The target is Immunity protein 51 from Hymenobacter: MTSTFPFEVAAAKTTANPARQFAIVAHAGKLEDYHDLFEDFGFVGSGASWREHLETIVEEFQPELLDHLEFDETGDTFLAYADSAAAVREFLACVQPYFGDLAKLEKYFQQTDPEDFFQ

The starting design is an 88-residue helical minibinder: SSYAEALARFEQNVKEAKQYYKNLVEVAKIEYEFLGPPSEADLQEFIRKLQEALKIYVELLPMNEEEFLSGSVNTTLEDLVDRYEANQ

A model of the two together, with the target as the first chain:
Amino acid sequence: MTSTFPFEVAAAKTTANPARQFAIVAHAGKLEDYHDLFEDFGFVGSGASWREHLETIVEEFQPELLDHLEFDETGDTFLAYADSAAAVREFLACVQPYFGDLAKLEKYFQQTDPEDFFQ
Amino acid sequence: SSYAEALARFEQNVKEAKQYYKNLVEVAKIEYEFLGPPSEADLQEFIRKLQEALKIYVELLPMNEEEFLSGSVNTTLEDLVDRYEANQ
Repeated sequence: MTSTFPFEVAAAKTTANPARQFAIVAHAGKLEDYHDLFEDFGFVGSGASWREHLETIVEEFQPELLDHLEFDETGDTFLAYADSAAAVREFLACVQPYFGDLAKLEKYFQQTDPEDFFQ
Repeated sequence: SSYAEALARFEQNVKEAKQYYKNLVEVAKIEYEFLGPPSEADLQEFIRKLQEALKIYVELLPMNEEEFLSGSVNTTLEDLVDRYEANQ
């Protein structure tokens, strides 16, 4: 069990890029209960679907944080690089009230309009 | 000169390795901070991660310097991390 669930945090394997010091990962394809909930509300539940929701949440509540994040998701994995440990902390604190467990995610989805999202 | 270029590459590798292990420490701190009240087991795991990061750092730096002196001047941080992980 990680304290950052559903996200895993890692140090980036290369430190040459100041924008990419840390990685924030969610394995959308492996989190089956999360994926089922995405589909129940009409969302794809892919890495891009996670990005769209998480980026929207950050944009609404901490838009300046977007300057410190670089999204690089794949088909079944959410990935954001952060330029600092502070940006990681801010991201987790910002999104965990909505994504931190299935009950929170369901409440968030109940307040969303699927037509506002491409995924 | 090729010696000056090789030395600069070695110095950059050392700098990048130091930054990587500083970032590993920050990850361990974040994981610990996001626990509510930490248990004794959580504290021991946090200490273990800090000790492992330091051990890896100390082991990798001599290895990178030794490879420079032996002529392996193109070693990157990624190569060092991969070599260590292969020995685990």

The binder's first helix lies across target strand residues V9, A10, A11, Q21 and F22 and helical residues A85, V88, R89 and L92, with target loop residues S3 and T15 at either end. Its third helix reaches target K13. All structures and binding outcomes here are computed, with no measurements behind them.

Each variant is compared with the parent, the best design so far. Mutations are always in the binder, and target residues are labelled as such.

Binder E16 makes a backbone hydrogen bond with target T15, and loop residue L35 rests against target S3. Is E16P+L35Y affinity-enhancing, affinity-reducing or neutral?

Prediction: Strongly affinity-reducing. P16 keeps the bond and Y35 hydrogen-bonds to target T4 and the F7 backbone, but binder E31 loses its bond to target S3, and the salt bridges to target K13 disappear. Proline may strain the first helix.

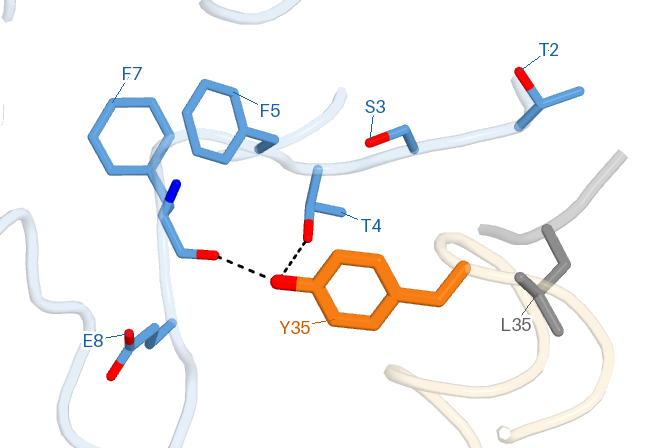
L35Y near target S3, T4 and F7, with the old side chain gray, the new one orange and target residues blue. In every panel, a dashed line is a polar contact in that particular model; the discussion ignores those that don't recur across predictions.

Binder E31 has a backbone hydrogen bond with target S3, which L35 also touches. Would dropping E31V+L35Y mean missing a better binder?

Prediction: No, binding declines. V31 meets target T2 instead, and Y35 bonds to the backbone of target T4 and F5. The salt bridges to target K13 vanish again, suggesting that accommodating tyrosine shifts the binder.

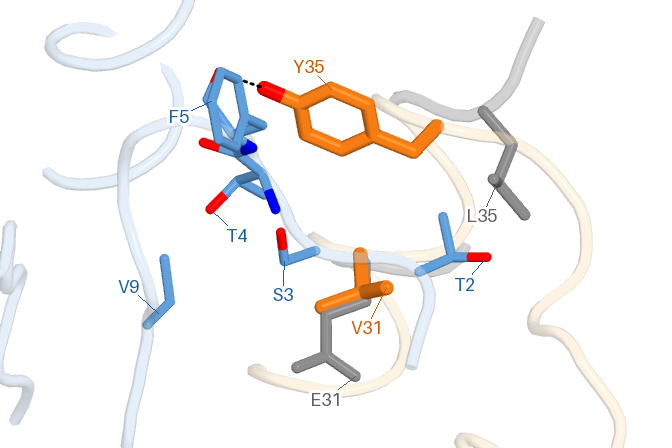
E31V+L35Y beside target T2, S3, T4 and F5.

Binder loop residues P37 and S39 have no lasting contact with the target. Does P37N+S39T compromise recognition?

Prediction: No, recognition improves, and this becomes the parent. Neither new residue engages the target, though binder F34 trades target T4 for A93. The loop may let the neighboring helix settle differently, but contacts alone don't explain the gain.

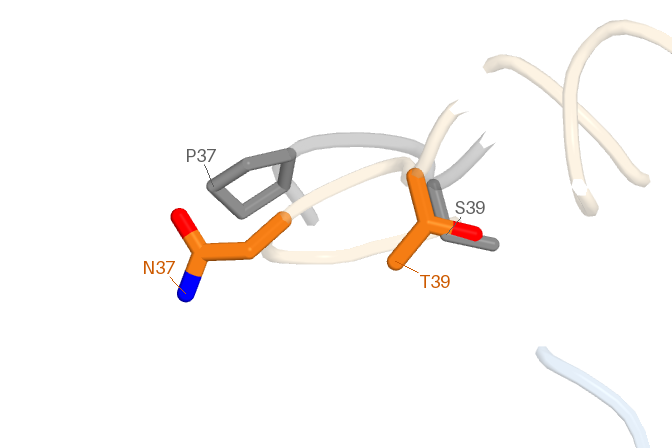
P37N+S39T, with no target residue near enough to draw.

Binder K29, in the first helix, grazes target R89, while L35 leans on target S3. Is binding stronger or weaker with K29D+L35D?

Prediction: Much weaker. D29 forms a salt bridge with target R89, but D35 scarcely reaches S3. Replacing leucine with a short, charged side chain may cost more than the new pairing returns.

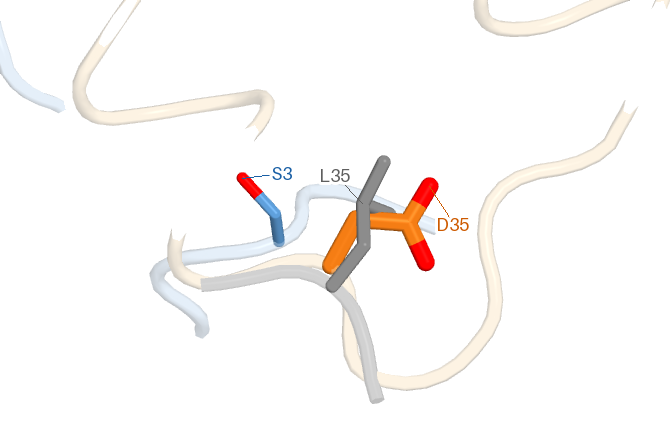
L35D next to target S3.

Binder E31 bonds with target S3, whereas third-helix E78 has no steady partner. Is E31D+E78K a neutral change for binding?

Prediction: Yes, about neutral, so the parent stays. D31 keeps the backbone bond and K78 remains unengaged. Binder E16 loses its bond to target T15 and F34 leaves target A93, so those contacts seem dispensable here.

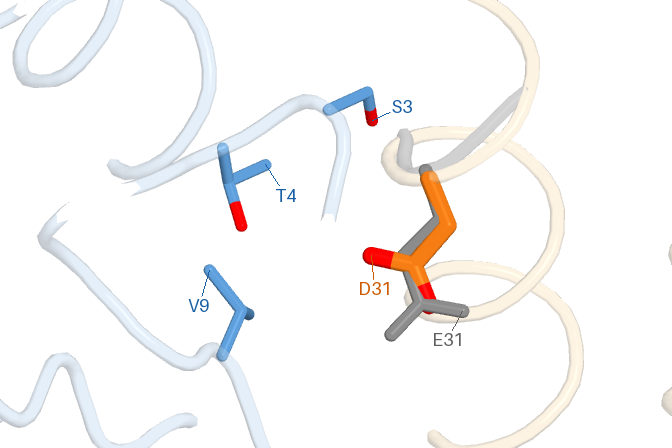
E31D near target S3, T4 and V9.

In the first helix, Y20 lies against target A11, A12 and K13, while E26 touches target F22 and A85 and pairs with R89. Does Y20N+E26K raise, lower or preserve binding?

Prediction: It lowers binding sharply. No reliable bound arrangement emerges. Losing the aromatic ring and placing a positive charge near target R89 could both contribute.

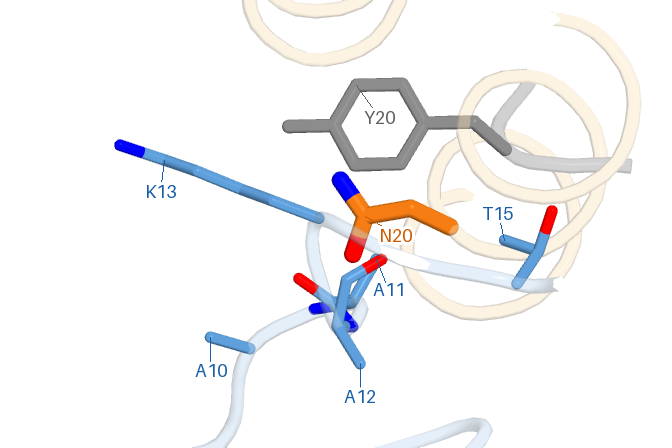
Y20N overlaid on the parent's pose, near target A11, A12 and K13.

Further along that helix, I30 nestles against target A85, V88 and R89, and E33 forms a salt bridge with that arginine. Would you class I30D+E33H as enhancing, reducing or neutral for affinity?

Prediction: Greatly reducing. The binder cannot be placed with confidence. Aspartate probably suits the largely nonpolar patch poorly, and histidine lacks glutamate's negative charge.

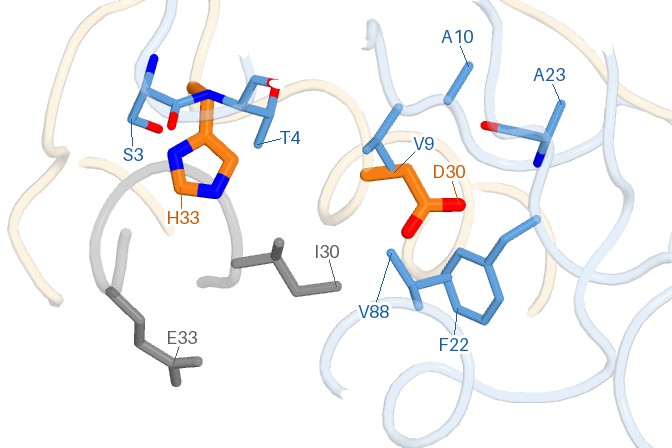
I30D+E33H superimposed on the parent's pose, with target V9, F22 and V88.

Binder F34, ending the first helix, contacts target S3, R89, L92 and A93; second-helix I56 has no regular target contact. Would skipping F34M+I56E mean overlooking a better binder?

Prediction: No, it binds about the same, and the parent stands. M34 retains target S3 and L92, while E56 stays off the interface. A flexible nonpolar side chain apparently substitutes for the ring.

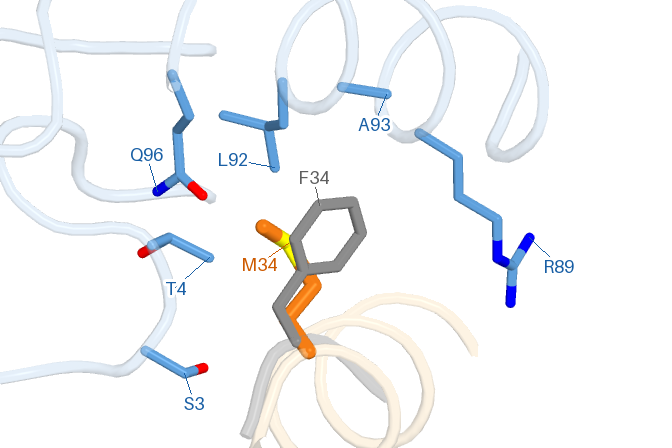
F34M among target S3, R89, L92 and A93.

Early in the first helix, binder R9 has no persistent target contact and Q12 just brushes target A16. Does R9Q+Q12R impair recognition?

Prediction: No, recognition improves, making this the new parent. Neither Q9 nor R12 holds a target contact, so the interface offers no direct explanation. Moving the positive charge might help the helix itself.

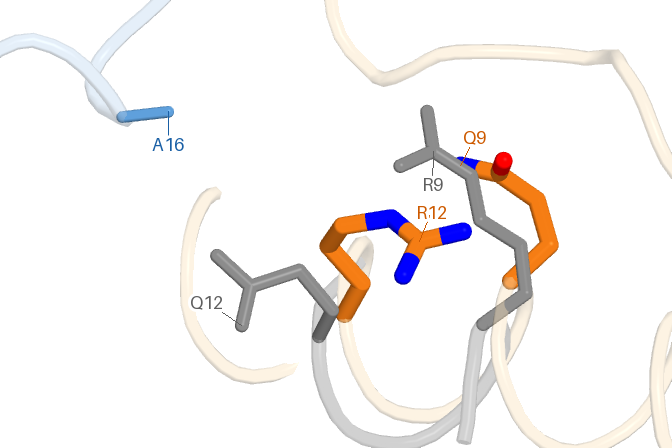
R9Q+Q12R with target A16.

Binder N23, in the first helix, hydrogen-bonds to target Q21 and touches F22; L35 meets target S3. Which word fits N23Q+L35I binding, stronger or weaker?

Prediction: Weaker, by a lot. I35 keeps its contact, and Q23 adds target A11 and a bond to the Q21 backbone. However, binder Y20 loses target A12 and K13, E16 loses its bond, and K29 comes near the like-charged target R89. The longer glutamine may displace the helix.

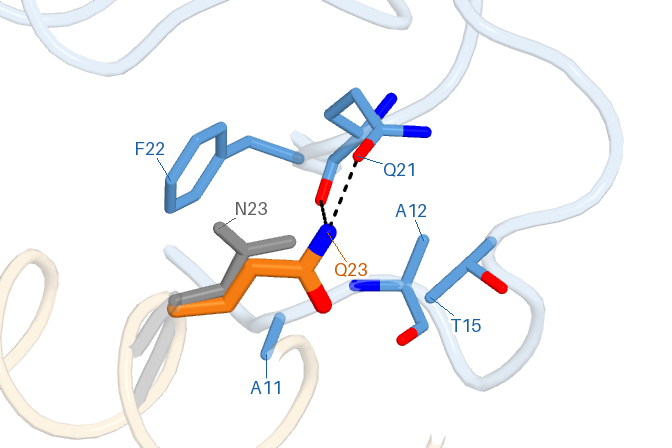
N23Q beside target A11, Q21 and F22.

Binder E26 pairs with target R89, and its neighbor V27 sits on target V9, A10, A11 and F22. Is E26L+V27W neutral as far as binding goes?

Prediction: No, it is highly detrimental. The bound position becomes uncertain. Tryptophan is probably too large for valine's place against the strands, and leucine cannot form the salt bridge.

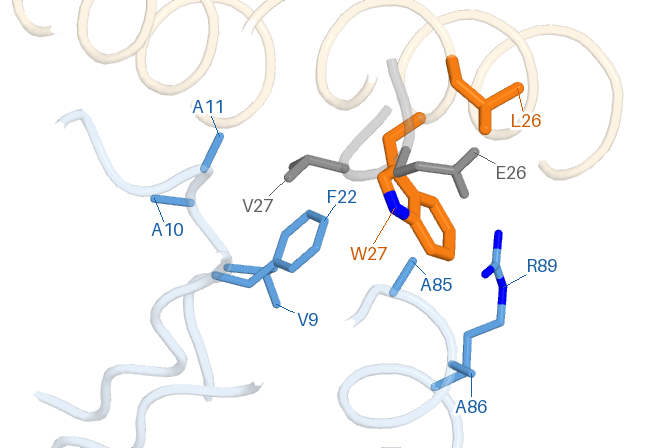
E26L+V27W laid onto the parent's pose, near target V9, A11, F22 and R89.

Binder E33 and third-helix D82 form salt bridges with target R89 and K13, respectively. Is binding raised, lowered or preserved by E33H+D82E?

Prediction: Lowered substantially. Neither replacement keeps a steady contact. E82 is still acidic, which suggests that pairing with target K13 depends on geometry as well as charge.

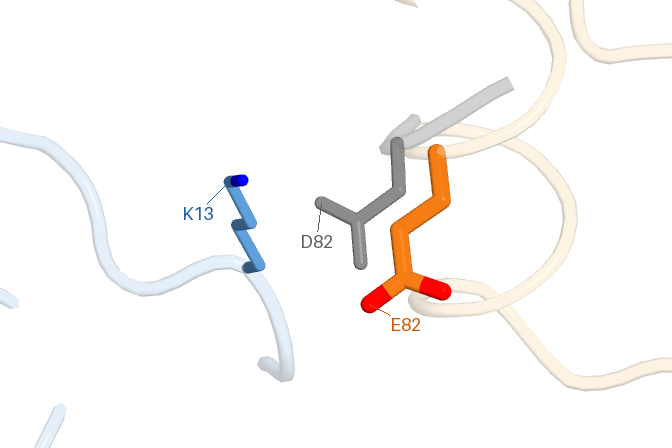
D82E and target K13.

First-helix L24 touches target A11, and in this parent E78 rests against target K13. Does L24D+E78N count as affinity-enhancing, affinity-reducing or neutral?

Prediction: Affinity-reducing. N78 keeps its contact, but D24 hardly meets target A11. Binder V27 also loses that alanine, and Y20 leaves target K13. A charge beside this nonpolar strand surface is the likelier problem.

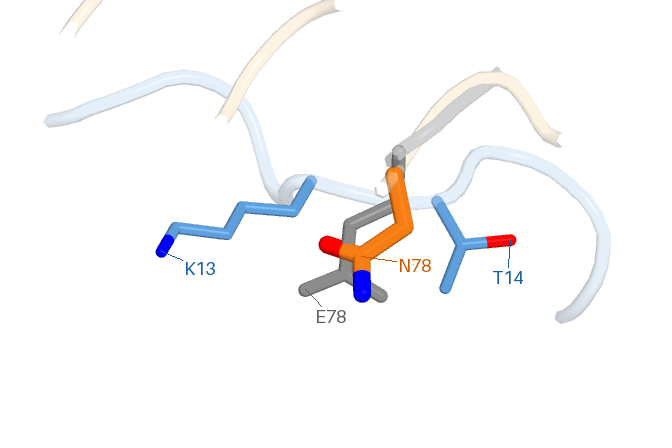
E78N near target K13 and T14.

Binder L35 contacts target S3, and third-helix V81 lies against target K13. Would discarding L35K+V81K cost us a better binder?

Prediction: No, binding falls. K35 still reaches target S3, but K81 disengages, and binder Y20 and E78 lose target K13 too. Repulsion between K81 and the target lysine is plausible.

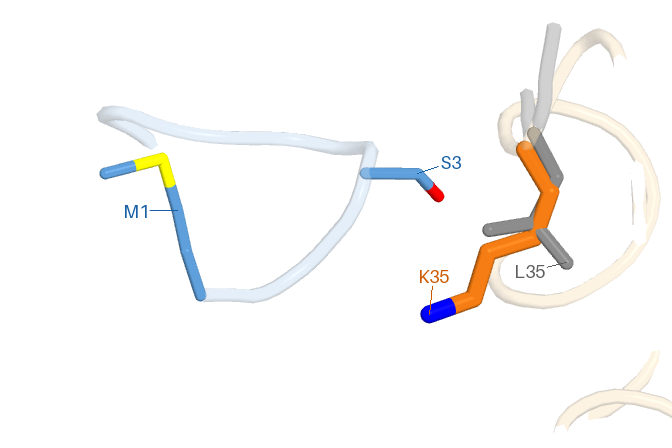
L35K beside target M1 and S3.

Binder L24 meets target A11, while E26 engages target F22, A85 and R89. Is recognition compromised by L24F+E26A?

Prediction: Yes, severely. F24 only skims target A11, A26 keeps just F22 on the target, and binder E78 and V81 slip off target K13. The missing salt bridge and a poorly fitting ring may both matter.

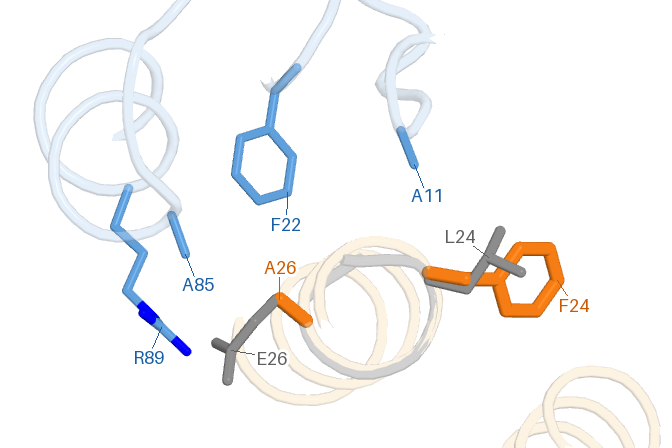
L24F+E26A with target A11, F22, A85 and R89.

First-helix Q19 rests on target T15, and third-helix L77 lightly touches target K13. Does Q19H+L77M make binding stronger or weaker?

Prediction: Far weaker. H19 adds a hydrogen bond to target Q21, while M77 has no lasting contact. Binder E16 loses its bond to target T15, V27 leaves target A10, and K29 approaches target R89. The new bond may come at the expense of overall fit.

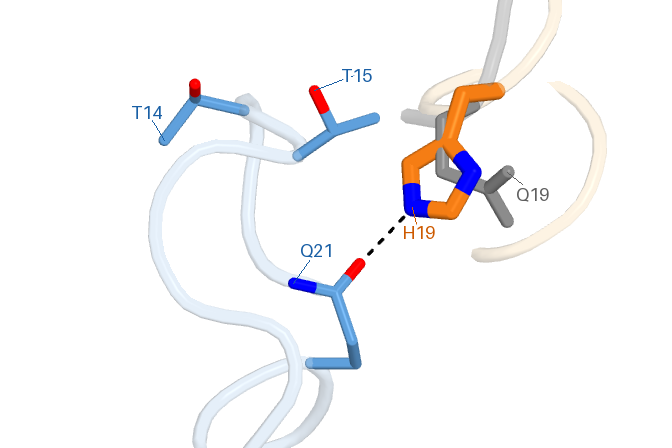
Q19H near target T14, T15 and Q21.

Binder F34 spans target S3, R89, L92 and A93, with L35 also on that serine. Is F34I+L35I neutral for binding?

Prediction: Yes, roughly, and the parent is retained. I34 contacts target S3, T4 and L92, while I35 grazes S3. Nonpolar bulk again seems sufficient at 34, and tolerance of I35 here points toward N23Q in the earlier loss.

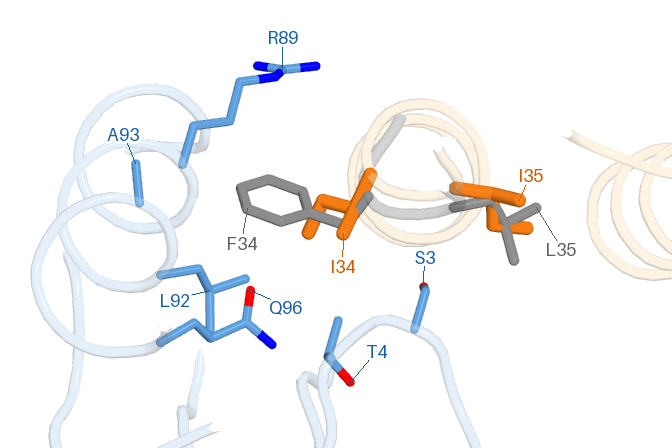
F34I+L35I near target S3, T4 and L92.

Binder Y20 covers target A11, A12 and K13, and I30 fits against target A85, V88 and R89. Will Y20A+I30E raise, lower or preserve binding?

Prediction: It lowers binding drastically. The complex has no dependable arrangement. Alanine removes a broad packing surface and glutamate brings charge to a nonpolar contact, so either could be responsible.

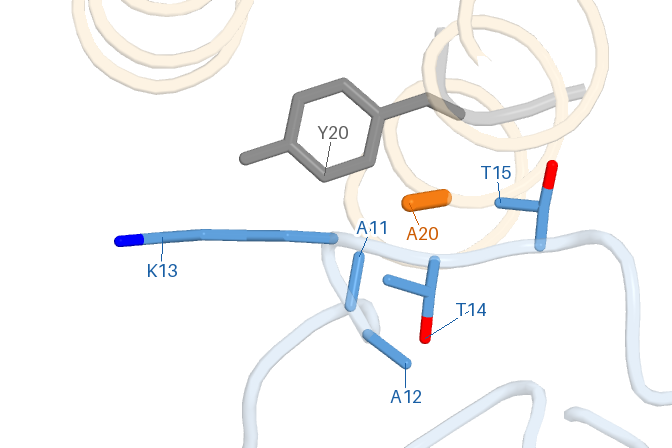
Y20A placed on the parent's pose, beside target A11, A12 and K13.

Binder E31 bonds with target S3, and F34 touches target S3, R89, L92 and A93. Is E31A+F34Y enhancing, reducing or neutral for affinity?

Prediction: Strongly reducing. A31 keeps the backbone bond. Y34 retains target L92 and gains backbone hydrogen bonds with S3 and R89, but binder L35 loses target S3. Accommodating the hydroxyl may disturb packing, though removing glutamate could also contribute.

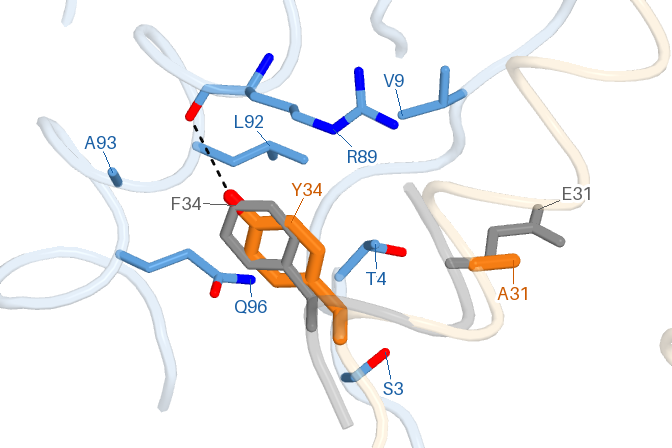
E31A+F34Y among target S3, T4, R89 and L92.

The best design carries R9Q+Q12R+P37N+S39T: SSYAEALAQFERNVKEAKQYYKNLVEVAKIEYEFLGNPTEADLQEFIRKLQEALKIYVELLPMNEEEFLSGSVNTTLEDLVDRYEANQ

It is predicted to bind far better than the starting design, with a confidently modelled interface, although none of its mutated residues steadily contacts the target.

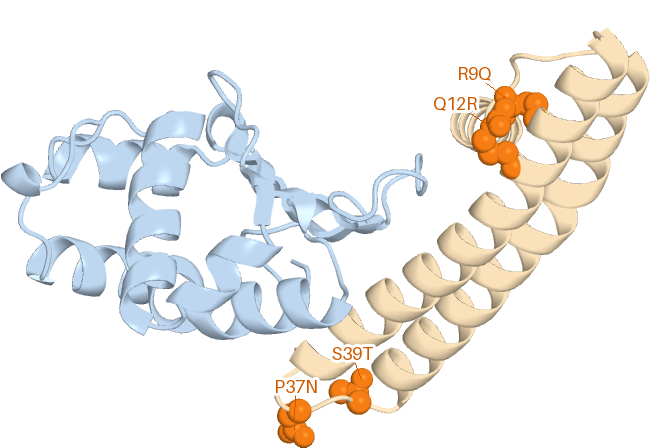
The final complex, with the target pale blue, the binder pale orange and side chains changed from the start as orange spheres.

For this target, the predictions favor a helix with a closely fitted nonpolar face: aromatic Y20 against target A11 to K13, L24 and compact V27 on the strands, and I30 against target A85, V88 and R89. Binder position 34 suits a hydrophobic side chain reaching target L92, with phenylalanine, methionine and isoleucine faring similarly. Leucine or isoleucine serves at 35.

Around that face, they favor acidic E26 and E33 for target R89, and D82 and E85 for target K13, with binder E78 and V81 packing alongside. Binder Q19 and N23 supply polar side chains at target T15 and Q21. Positions just outside the interface are worth exploring, since the predicted gains arise there.

Because mutations come in pairs, individual blame remains tentative. Still, the predictions argue against proline within the first helix, acids at 24 or 30, great bulk at 27, a small residue at 20, lysine at 26 or 81, charge at 35, and tyrosine at 34 or 35. They repeatedly favor keeping the existing packing and salt bridges over gaining another hydrogen bond.